# Shaping a minibinder against dephospho-CoA kinase

The target is dephospho-CoA kinase from a Bacteroidia bacterium, the enzyme that completes the synthesis of coenzyme A.

Target sequence: MFKVGLTGGIGSGKSLVADIFSRLGVPVYISDVKAKELMNSNAELIRALKQEFGNDIYNGTELNRKALADIIFNDEQKLNRVNKFVHPIVRNDFNSWTEKHSDAKYIINESAIVFSSGLHQALDKVICVISPLELRINRVVKRDDTDKESVEKIASQQLSDEERKEKSDFILYNNEEELLVPQIIKLHQTLIQLAL

Starting binder, 77 residues: HLSKKEKKELIKEMLKMIYRLEVVAILLGPDGSPEDYEEILKKPKVEELYNKIKESGDEELLEIFESFLEEFLNYNQ

Folding the sequences together gives this model.
């Protein structure tokens, strides 16, 4: 199975890109949606989150997502622990999902954290969607020569646009000057050929 | 007014905050209430960083952070 990652920050437009690929007939796994579903349904994940954050983070099987958001906003170590619980479970669910789409020419996994989770190591190609905001962030990082060690430490949790460009095989530009649909159609043809 | 080192540290603080807010937005999801997103932005750490960026005089950094906060608030739209 030829597996393609689709990444970008919030507001980049990666969900719109994923929808367009889906309308072209490409199966799409939306990691952020699946993670939330698994937090309410996967017994191992529910147990891990209850052990870490207390039983009252749940009402039955329903995670109080706001309460968890408040906790991880204030505590980087707890954020890292949530990711440690979530990433393996989502990856196993993705692998099972791909078995259901064995007839597809290729599939897409949409995730904001493709590189920071290490998911890209299980993928054949990665697409990055880039917004004007992300380009401006990259210019500021370069402008002030932010030290490499500190950028790499931050990048272990999130990649800058430059690092996404460096590690991605394909770039889609979502801006007022460039139309997404022609870019996606052209890329789709390329990916079909690569999947042969 | 900020030294070269202080500017680098401010950029790192902004990038760390952007990452935390992105994770929060993913967790809350597009079906999270607008009030939930607003409440996160009212936390002292966000206001303190915003004021620090504003007081730095770095207009490009301020525009970046303001644009990101607007995208965060609109994630459920």

The site spans several target helices and loops. The binder's first helix runs from the target's Val140 and Ile154, past Ile10, to Ala69 and Phe73. Its second and third helices gather around Phe73, and its fourth meets Leu133, Ile137 and Ile10. Nothing here is measured in a lab: structures and outcomes alike are computed predictions.

Each design is compared with the working design, the best so far, beginning with the starting binder. Replacements are always in the binder, and three-letter names mean target residues unless marked as the binder's.

1. How does binding shift with alanine 25 to valine, isoleucine 40 to valine and phenylalanine 68 to alanine? The original residues touch Ile10, Phe73, and both Ile10 and Leu133, respectively. Predicted binding shifts downward. All three new side chains only graze the target. Thinner hydrophobic packing is a plausible cause, though no single replacement can be blamed.

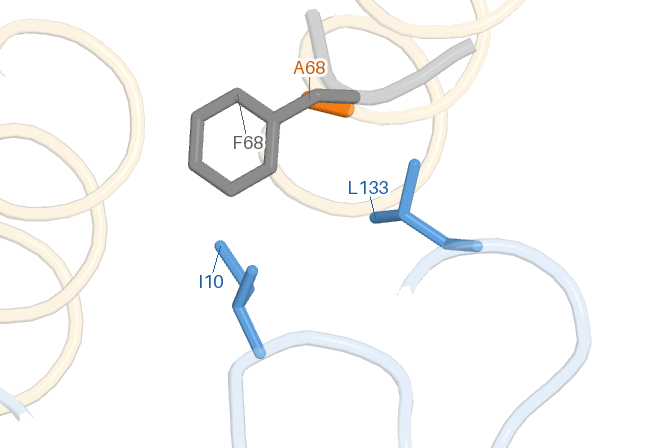
Phenylalanine 68 to alanine beside Ile10 and Leu133, with the old side chain gray, the new one orange and target residues blue. Only one of the repeated predictions is pictured each time, with dashes for its possible hydrogen bonds; some don't hold up in repeat predictions, and the text doesn't count them.

2. What follows from glutamate 22 to aspartate with glutamate 71 to arginine? The first glutamate rests on Ile10, while the second brushes Ile10, Gly11 and Leu133. Predicted binding is essentially unaltered. The aspartate keeps Ile10, and the arginine adds hydrogen bonds to Ser131 and the Ile10 backbone, plus a salt bridge with Glu134. Losses elsewhere, including the salt bridge from the binder's Glu60 to Arg143, may offset these gains.

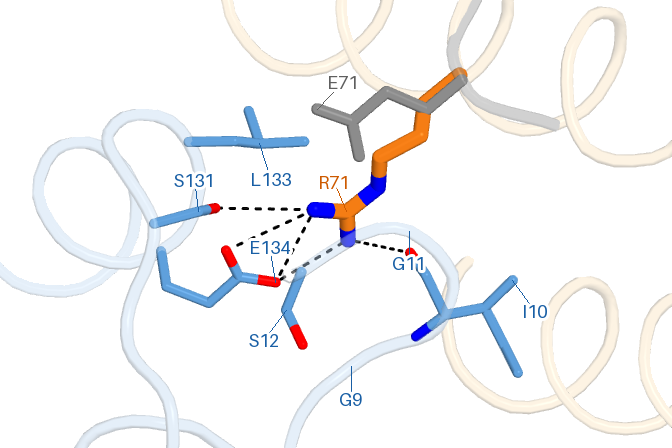
Glutamate 71 to arginine near Ile10, Ser131, Leu133 and Glu134.

3. Leucine 15 lies against Ile154, and lysine 43, in a loop, touches Phe73 and pairs with Asp70. Is it true that leucine 15 to lysine with lysine 43 to tyrosine weakens binding? Yes, it is predicted to be weaker. The binder shifts, bringing the new lysine against Ile137 and Leu159, while the tyrosine hydrogen-bonds to Asp70. A charge among hydrophobic side chains is probably costly, and the tyrosine may contribute too.

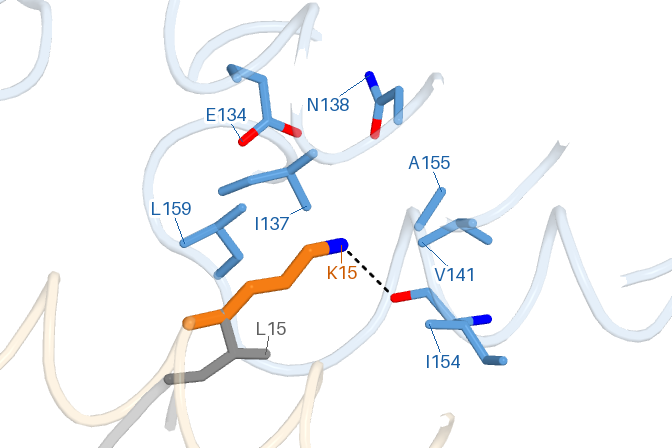
Leucine 15 to lysine near Ile137, Ile154 and Leu159.

4. Does isoleucine 11 to threonine with serine 67 to tyrosine outperform the working design? The isoleucine contacts Val140 and Asp144, and the serine skims Leu133 and Arg136. No, its predicted binding is poorer. The threonine hydrogen-bonds to Asp144 but gives up Val140, and the tyrosine reaches Pro132 and Leu133. A hydrogen bond may be poor compensation for lost hydrophobic contact, since both partners could already bond with water.

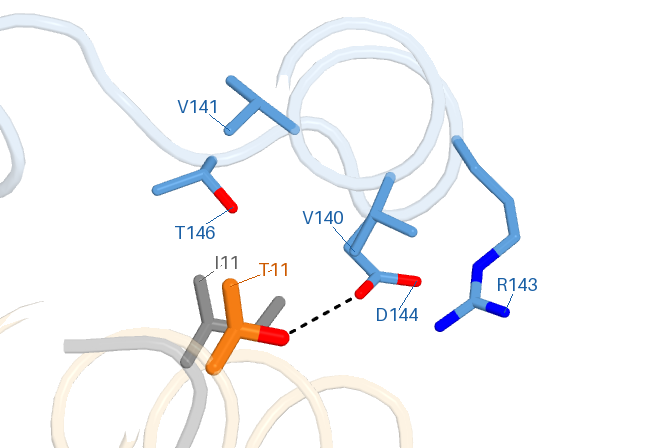
Isoleucine 11 to threonine near Val140 and Asp144.

5. Lysine 12 pairs with Asp147, hydrogen-bonds to Ser150 and touches Thr146 and Ile154, while valine 24 sits on Ala69 and Phe73. Does binding rise after lysine 12 to serine and valine 24 to lysine? No, predicted binding falls sharply, and the binder cannot be placed reliably. The likelier culprit is the long, charged lysine at position 24, where a compact side chain fits a nonpolar surface, but this is inference.

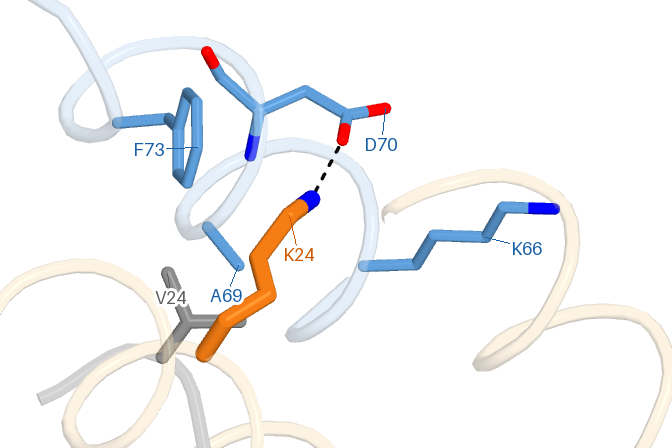
Valine 24 to lysine near Ala69 and Phe73.

6. Would glutamate 22 to arginine, aspartate 31 to glutamate and phenylalanine 72 to asparagine disrupt binding? Positions 22 and 72 both touch Ile10, and the aspartate forms salt bridges with Lys36 and Arg65. Yes, the prediction is weaker binding. The arginine lands near the like-charged Lys14, the new glutamate keeps only Lys36, and the asparagine hardly reaches Ile10. Repulsion and lost packing could both matter.

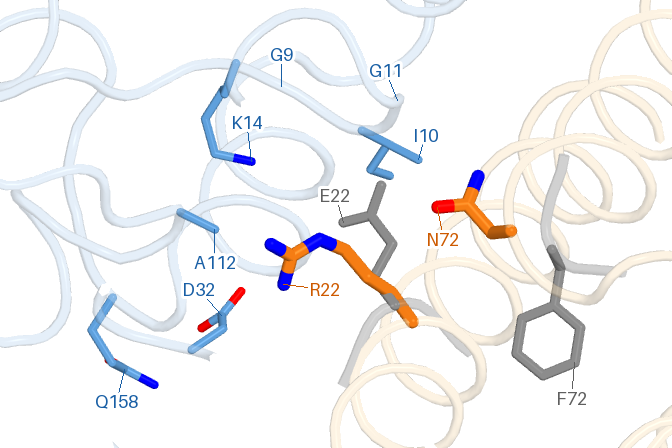
Glutamate 22 to arginine and phenylalanine 72 to asparagine around Ile10 and Lys14.

7. Lysine 8 hydrogen-bonds to the Asp145 backbone, leucine 27 nestles among Met39, Arg65, Leu68 and Ala69, and phenylalanine 72 touches Ile10. Which way does binding move with lysine 8 to tyrosine, leucine 27 to glutamate and phenylalanine 72 to leucine? Predicted binding moves far downward, and no dependable pose emerges. Burying a carboxylate in the leucine's largely hydrophobic pocket would be expensive, although the other replacements remain suspects.

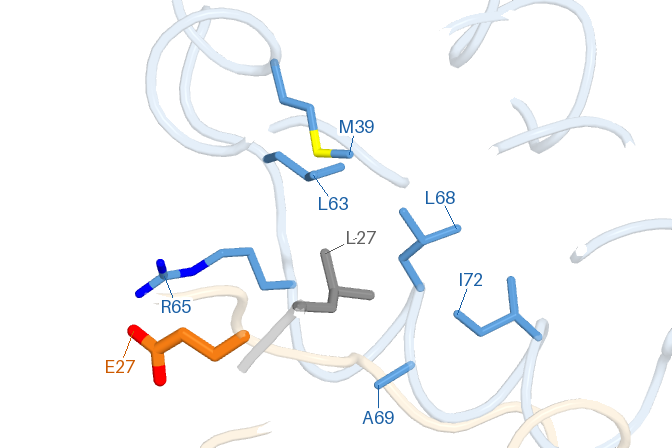
Leucine 27 to glutamate, laid onto the earlier design's pose, near Met39, Arg65, Leu68 and Ala69.

8. What is the consequence of lysine 12 to arginine with leucine 15 to isoleucine? Both original residues touch Ile154, and the lysine also bonds with Asp147 and Ser150. Computed binding is about the same. The arginine keeps Ser150 and Ile154 without the salt bridge, and the isoleucine settles on Ile137. Each preserves its chemical character, which probably explains the tolerance.

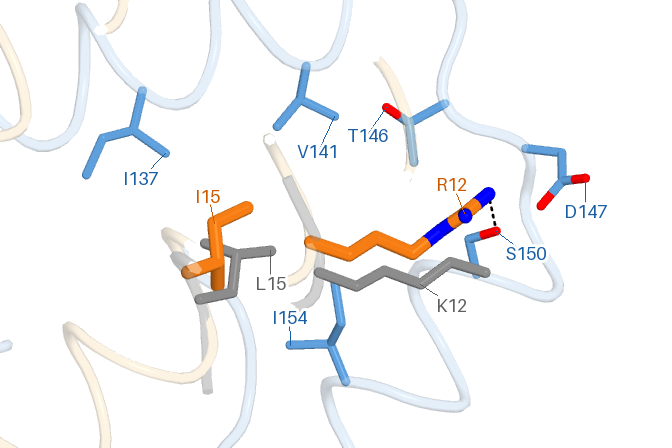
Lysine 12 to arginine and leucine 15 to isoleucine near Ile137, Asp147, Ser150 and Ile154.

9. Lysine 8 meets Asp145 and Thr146, isoleucine 18 grazes Ile137, and isoleucine 26 contacts Asp32 and Ala112. Do lysine 8 to tyrosine, isoleucine 18 to tyrosine and isoleucine 26 to phenylalanine make a weaker binder? Yes, much weaker by prediction. The pose changes, neither tyrosine engages the target firmly, and the phenylalanine leaves Ala112 to lie along Asp32, Ala35, Lys36 and Met39. Three rings may be too bulky for this helix's seat. Tyrosine 8 also appears in design 7, but is never tested alone.

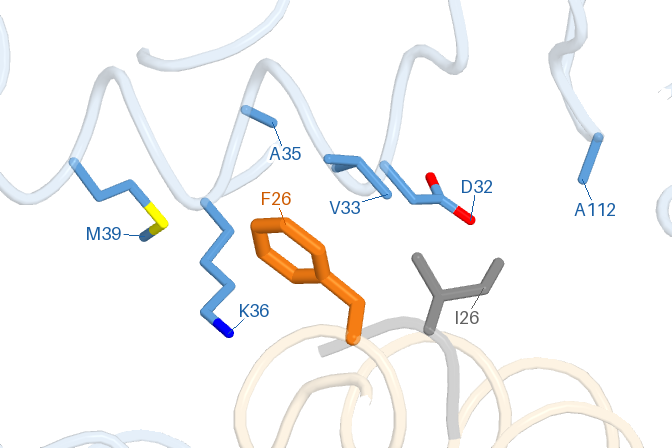
Isoleucine 26 to phenylalanine near Asp32, Ala35, Lys36, Met39 and Ala112.

10. Does leucine 28 to tyrosine with isoleucine 64 to threonine beat the working design? The leucine touches Lys66 and Ala69, and the isoleucine spans Leu133, Arg136, Ile137 and Val140. No, they are predicted to perform alike. The tyrosine enters a hydrophobic patch of Met39, Ile72, Leu79, Val82 and Val86 and hydrogen-bonds to Asn83, while the threonine keeps Arg136 and Ile137. The binder's Leu27 loses Arg65 and Leu68, so the new packing may simply be a trade.

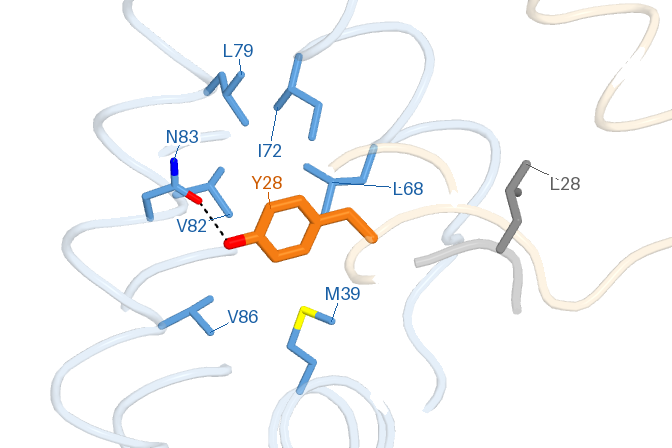
Leucine 28 to tyrosine, with the old binder laid onto the new pose, near Met39, Ile72, Leu79 and Asn83.

11. Lysine 43 meets Asp70 and Phe73, and isoleucine 64 reaches from Leu133 to Val140. Does binding rise after lysine 43 to glutamine and isoleucine 64 to valine? Yes, predicted binding rises, and this becomes the working design. The glutamine stays on Phe73 and exchanges the salt bridge for a hydrogen bond to Asn74. The valine keeps Arg136 and Ile137, and the binder's Leu15 gains Val141. A neutral amide or a smaller hydrophobic side chain may seat better, but their shares cannot be separated.

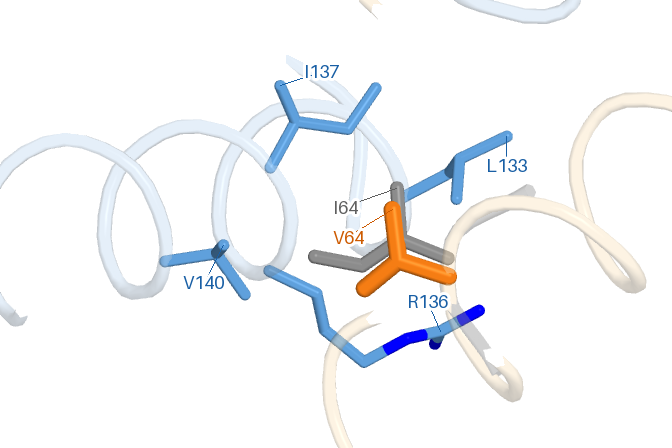
Isoleucine 64 to valine near Leu133, Arg136, Ile137 and Val140.

12. Would glutamate 22 to tyrosine with leucine 61 to glutamate disturb binding? Glutamate 22 now touches Ile10 and hydrogen-bonds to Gln158, while the leucine skims Val140 and Arg143. No, modelled binding looks undisturbed, and the working design stays. The tyrosine lies on Gly9, Ile10 and Ala112 and hydrogen-bonds to the Gly8 backbone, and the new glutamate touches Val140. Position 22 seems to accept acidic or neutral residues that keep Ile10.

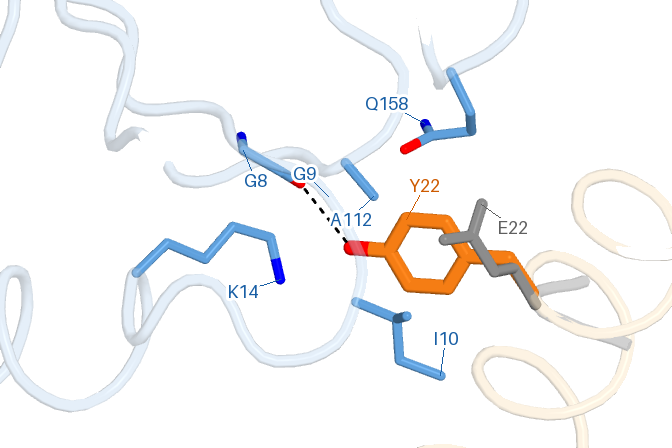
Glutamate 22 to tyrosine near Gly8, Gly9, Ile10 and Ala112.

13. Leucine 21 rests on Phe73, and glutamate 39 forms a salt bridge with Lys66. How does binding respond to leucine 21 to phenylalanine with glutamate 39 to leucine? Predicted binding drops. The phenylalanine still meets Phe73, but the new leucine finds no lasting partner, and the binder's Leu28 also loses Lys66. Releasing that lysine is a likely cause, though the larger ring is not ruled out.

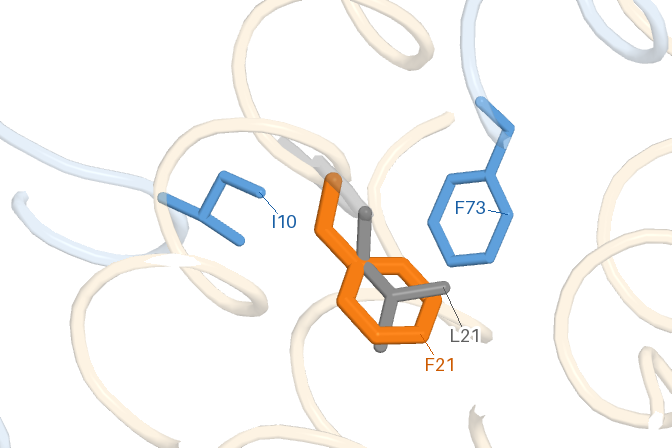
Leucine 21 to phenylalanine near Ile10 and Phe73.

14. What comes of methionine 14 to phenylalanine, valine 23 to glutamine and asparagine 76 to serine? The valine now only brushes Ile72 and Leu79, and the other two make no consistent contact. Predicted binding is enhanced, and all three are carried forward. The phenylalanine reaches Ile137 and the glutamine lies against Leu79, while the serine remains uninvolved. The binder's Lys16 and Tyr19 gain Leu159, although its Ile11 loses Val140 and Asp144. Longer reach toward hydrophobic surface may explain the gain.

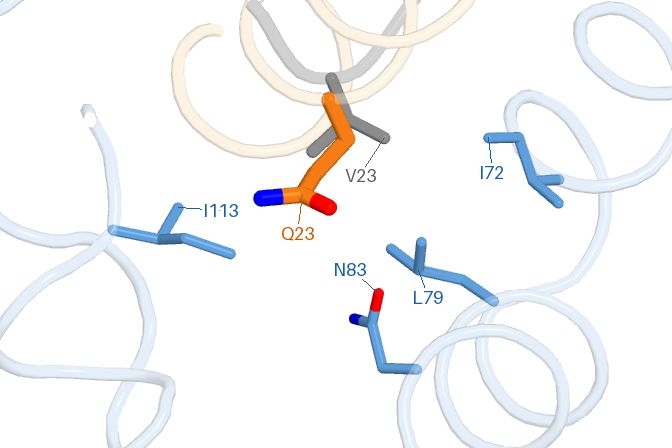
Valine 23 to glutamine near Ile72, Leu79 and Asn83.

15. Isoleucine 11 now touches Val141, leucine 27 fills its pocket by Met39 and Leu68, and proline 30 grazes Lys36. Is binding weaker with isoleucine 11 to leucine, leucine 27 to isoleucine and proline 30 to lysine? No, predicted binding barely shifts. The new leucine keeps Val141, the new isoleucine trades Met39 for Ile72, and the lysine hydrogen-bonds to Ser15. Both hydrophobic spots appear to tolerate a change of branching.

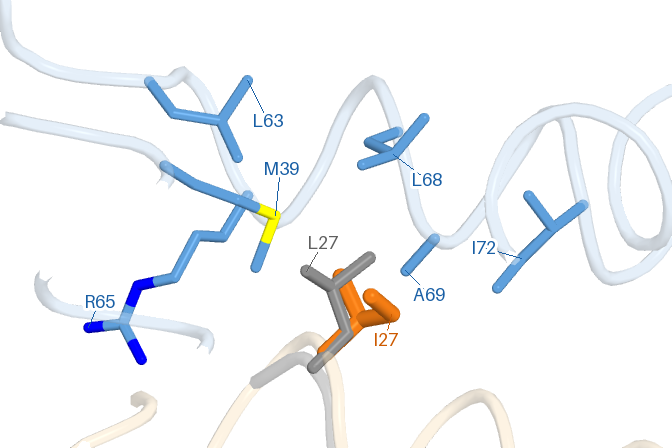
Leucine 27 to isoleucine near Met39, Leu68, Ala69 and Ile72.

16. Do leucine 27 to isoleucine, proline 30 to lysine and phenylalanine 68 to glutamate outperform the working design? The first two start as before, and the phenylalanine touches Ile10 and Leu133. No, predicted binding is similar. The isoleucine keeps the leucine's partners, the lysine hardly touches the target, and the glutamate lies along Leu133 and Ile137. A ring at position 68 thus seems dispensable here, perhaps because glutamate, unlike alanine, is long enough to pack.

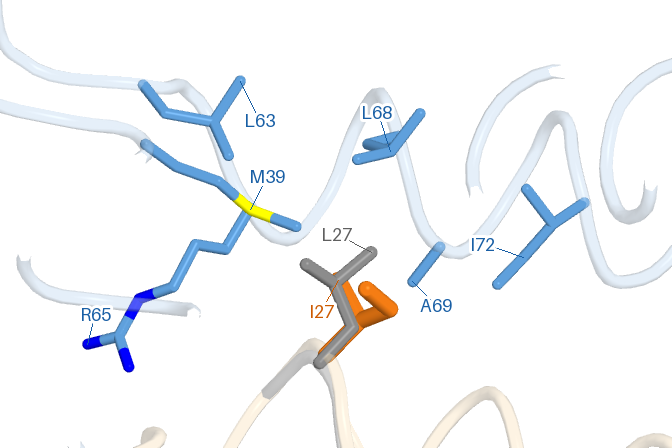
Leucine 27 to isoleucine near Met39, Arg65, Leu68 and Ala69.

17. Lysine 12 now only skims Ile154, Gln157 and Leu159, and leucine 27 occupies its usual pocket. Does binding rise after lysine 12 to glutamate and leucine 27 to isoleucine? No, predicted binding stays flat. The glutamate touches Ile154, and the isoleucine again swaps Met39 for Ile72. Tolerating a reversed charge suggests that position 12 contributes little in this pose.

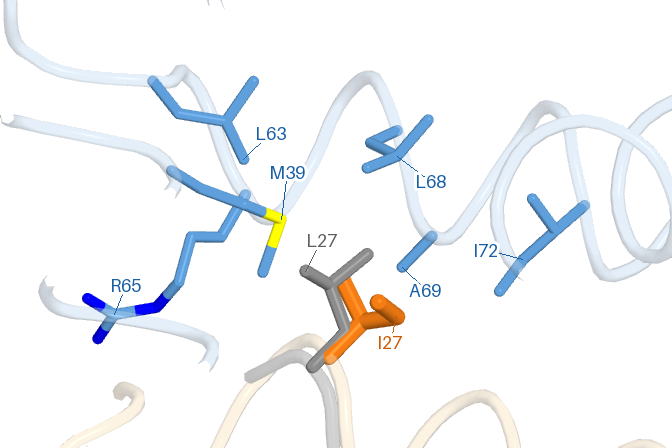
Leucine 27 to isoleucine near Arg65, Leu68, Ala69 and Ile72.

Design 14 is the best overall, with a confidently modelled interface and far better predicted binding than the start. It carries methionine 14 to phenylalanine, valine 23 to glutamine, lysine 43 to glutamine, isoleucine 64 to valine and asparagine 76 to serine.

Final binder: HLSKKEKKELIKEFLKMIYRLEQVAILLGPDGSPEDYEEILKQPKVEELYNKIKESGDEELLEVFESFLEEFLNYSQ

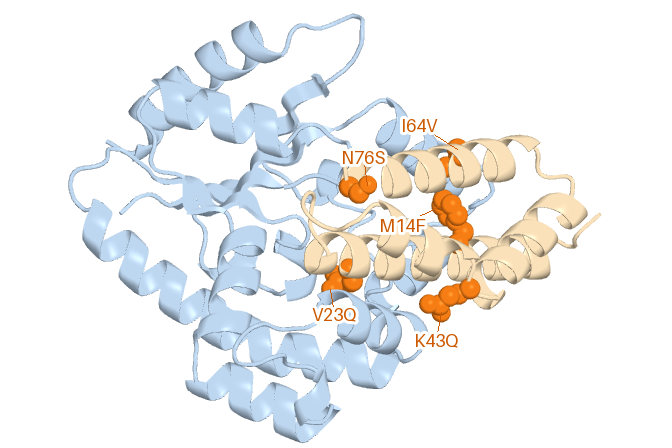
The final complex, with the target pale blue, the binder pale orange and the side chains that differ from the start as orange spheres.

What does this target want? With the caution that every replacement is tested in company, the predictions favor a first helix with a well-fitted hydrophobic face. That means leucine or isoleucine at binder positions 11, 15 and 27, compact Val24 and Leu21 of the binder against the target's Phe73, and the binder's Phe14 reaching Ile137. On the fourth helix, they favor valine at 64, a side chain long enough to pack at 68, and phenylalanine at 72 against Ile10.

Among polar residues, they favor glutamine at binder positions 23 and 43, glutamate at 39 facing Lys66, and an acidic residue or tyrosine at 22. Positions 12, 30 and 71 look more permissive. The predictions argue against charges at 15, 24 or 27, arginine at 22 near Lys14, threonine at 11, and rings introduced together at 8, 18 and 26. Extra contacts alone do not reliably improve predicted binding, especially when existing ones are lost to make them.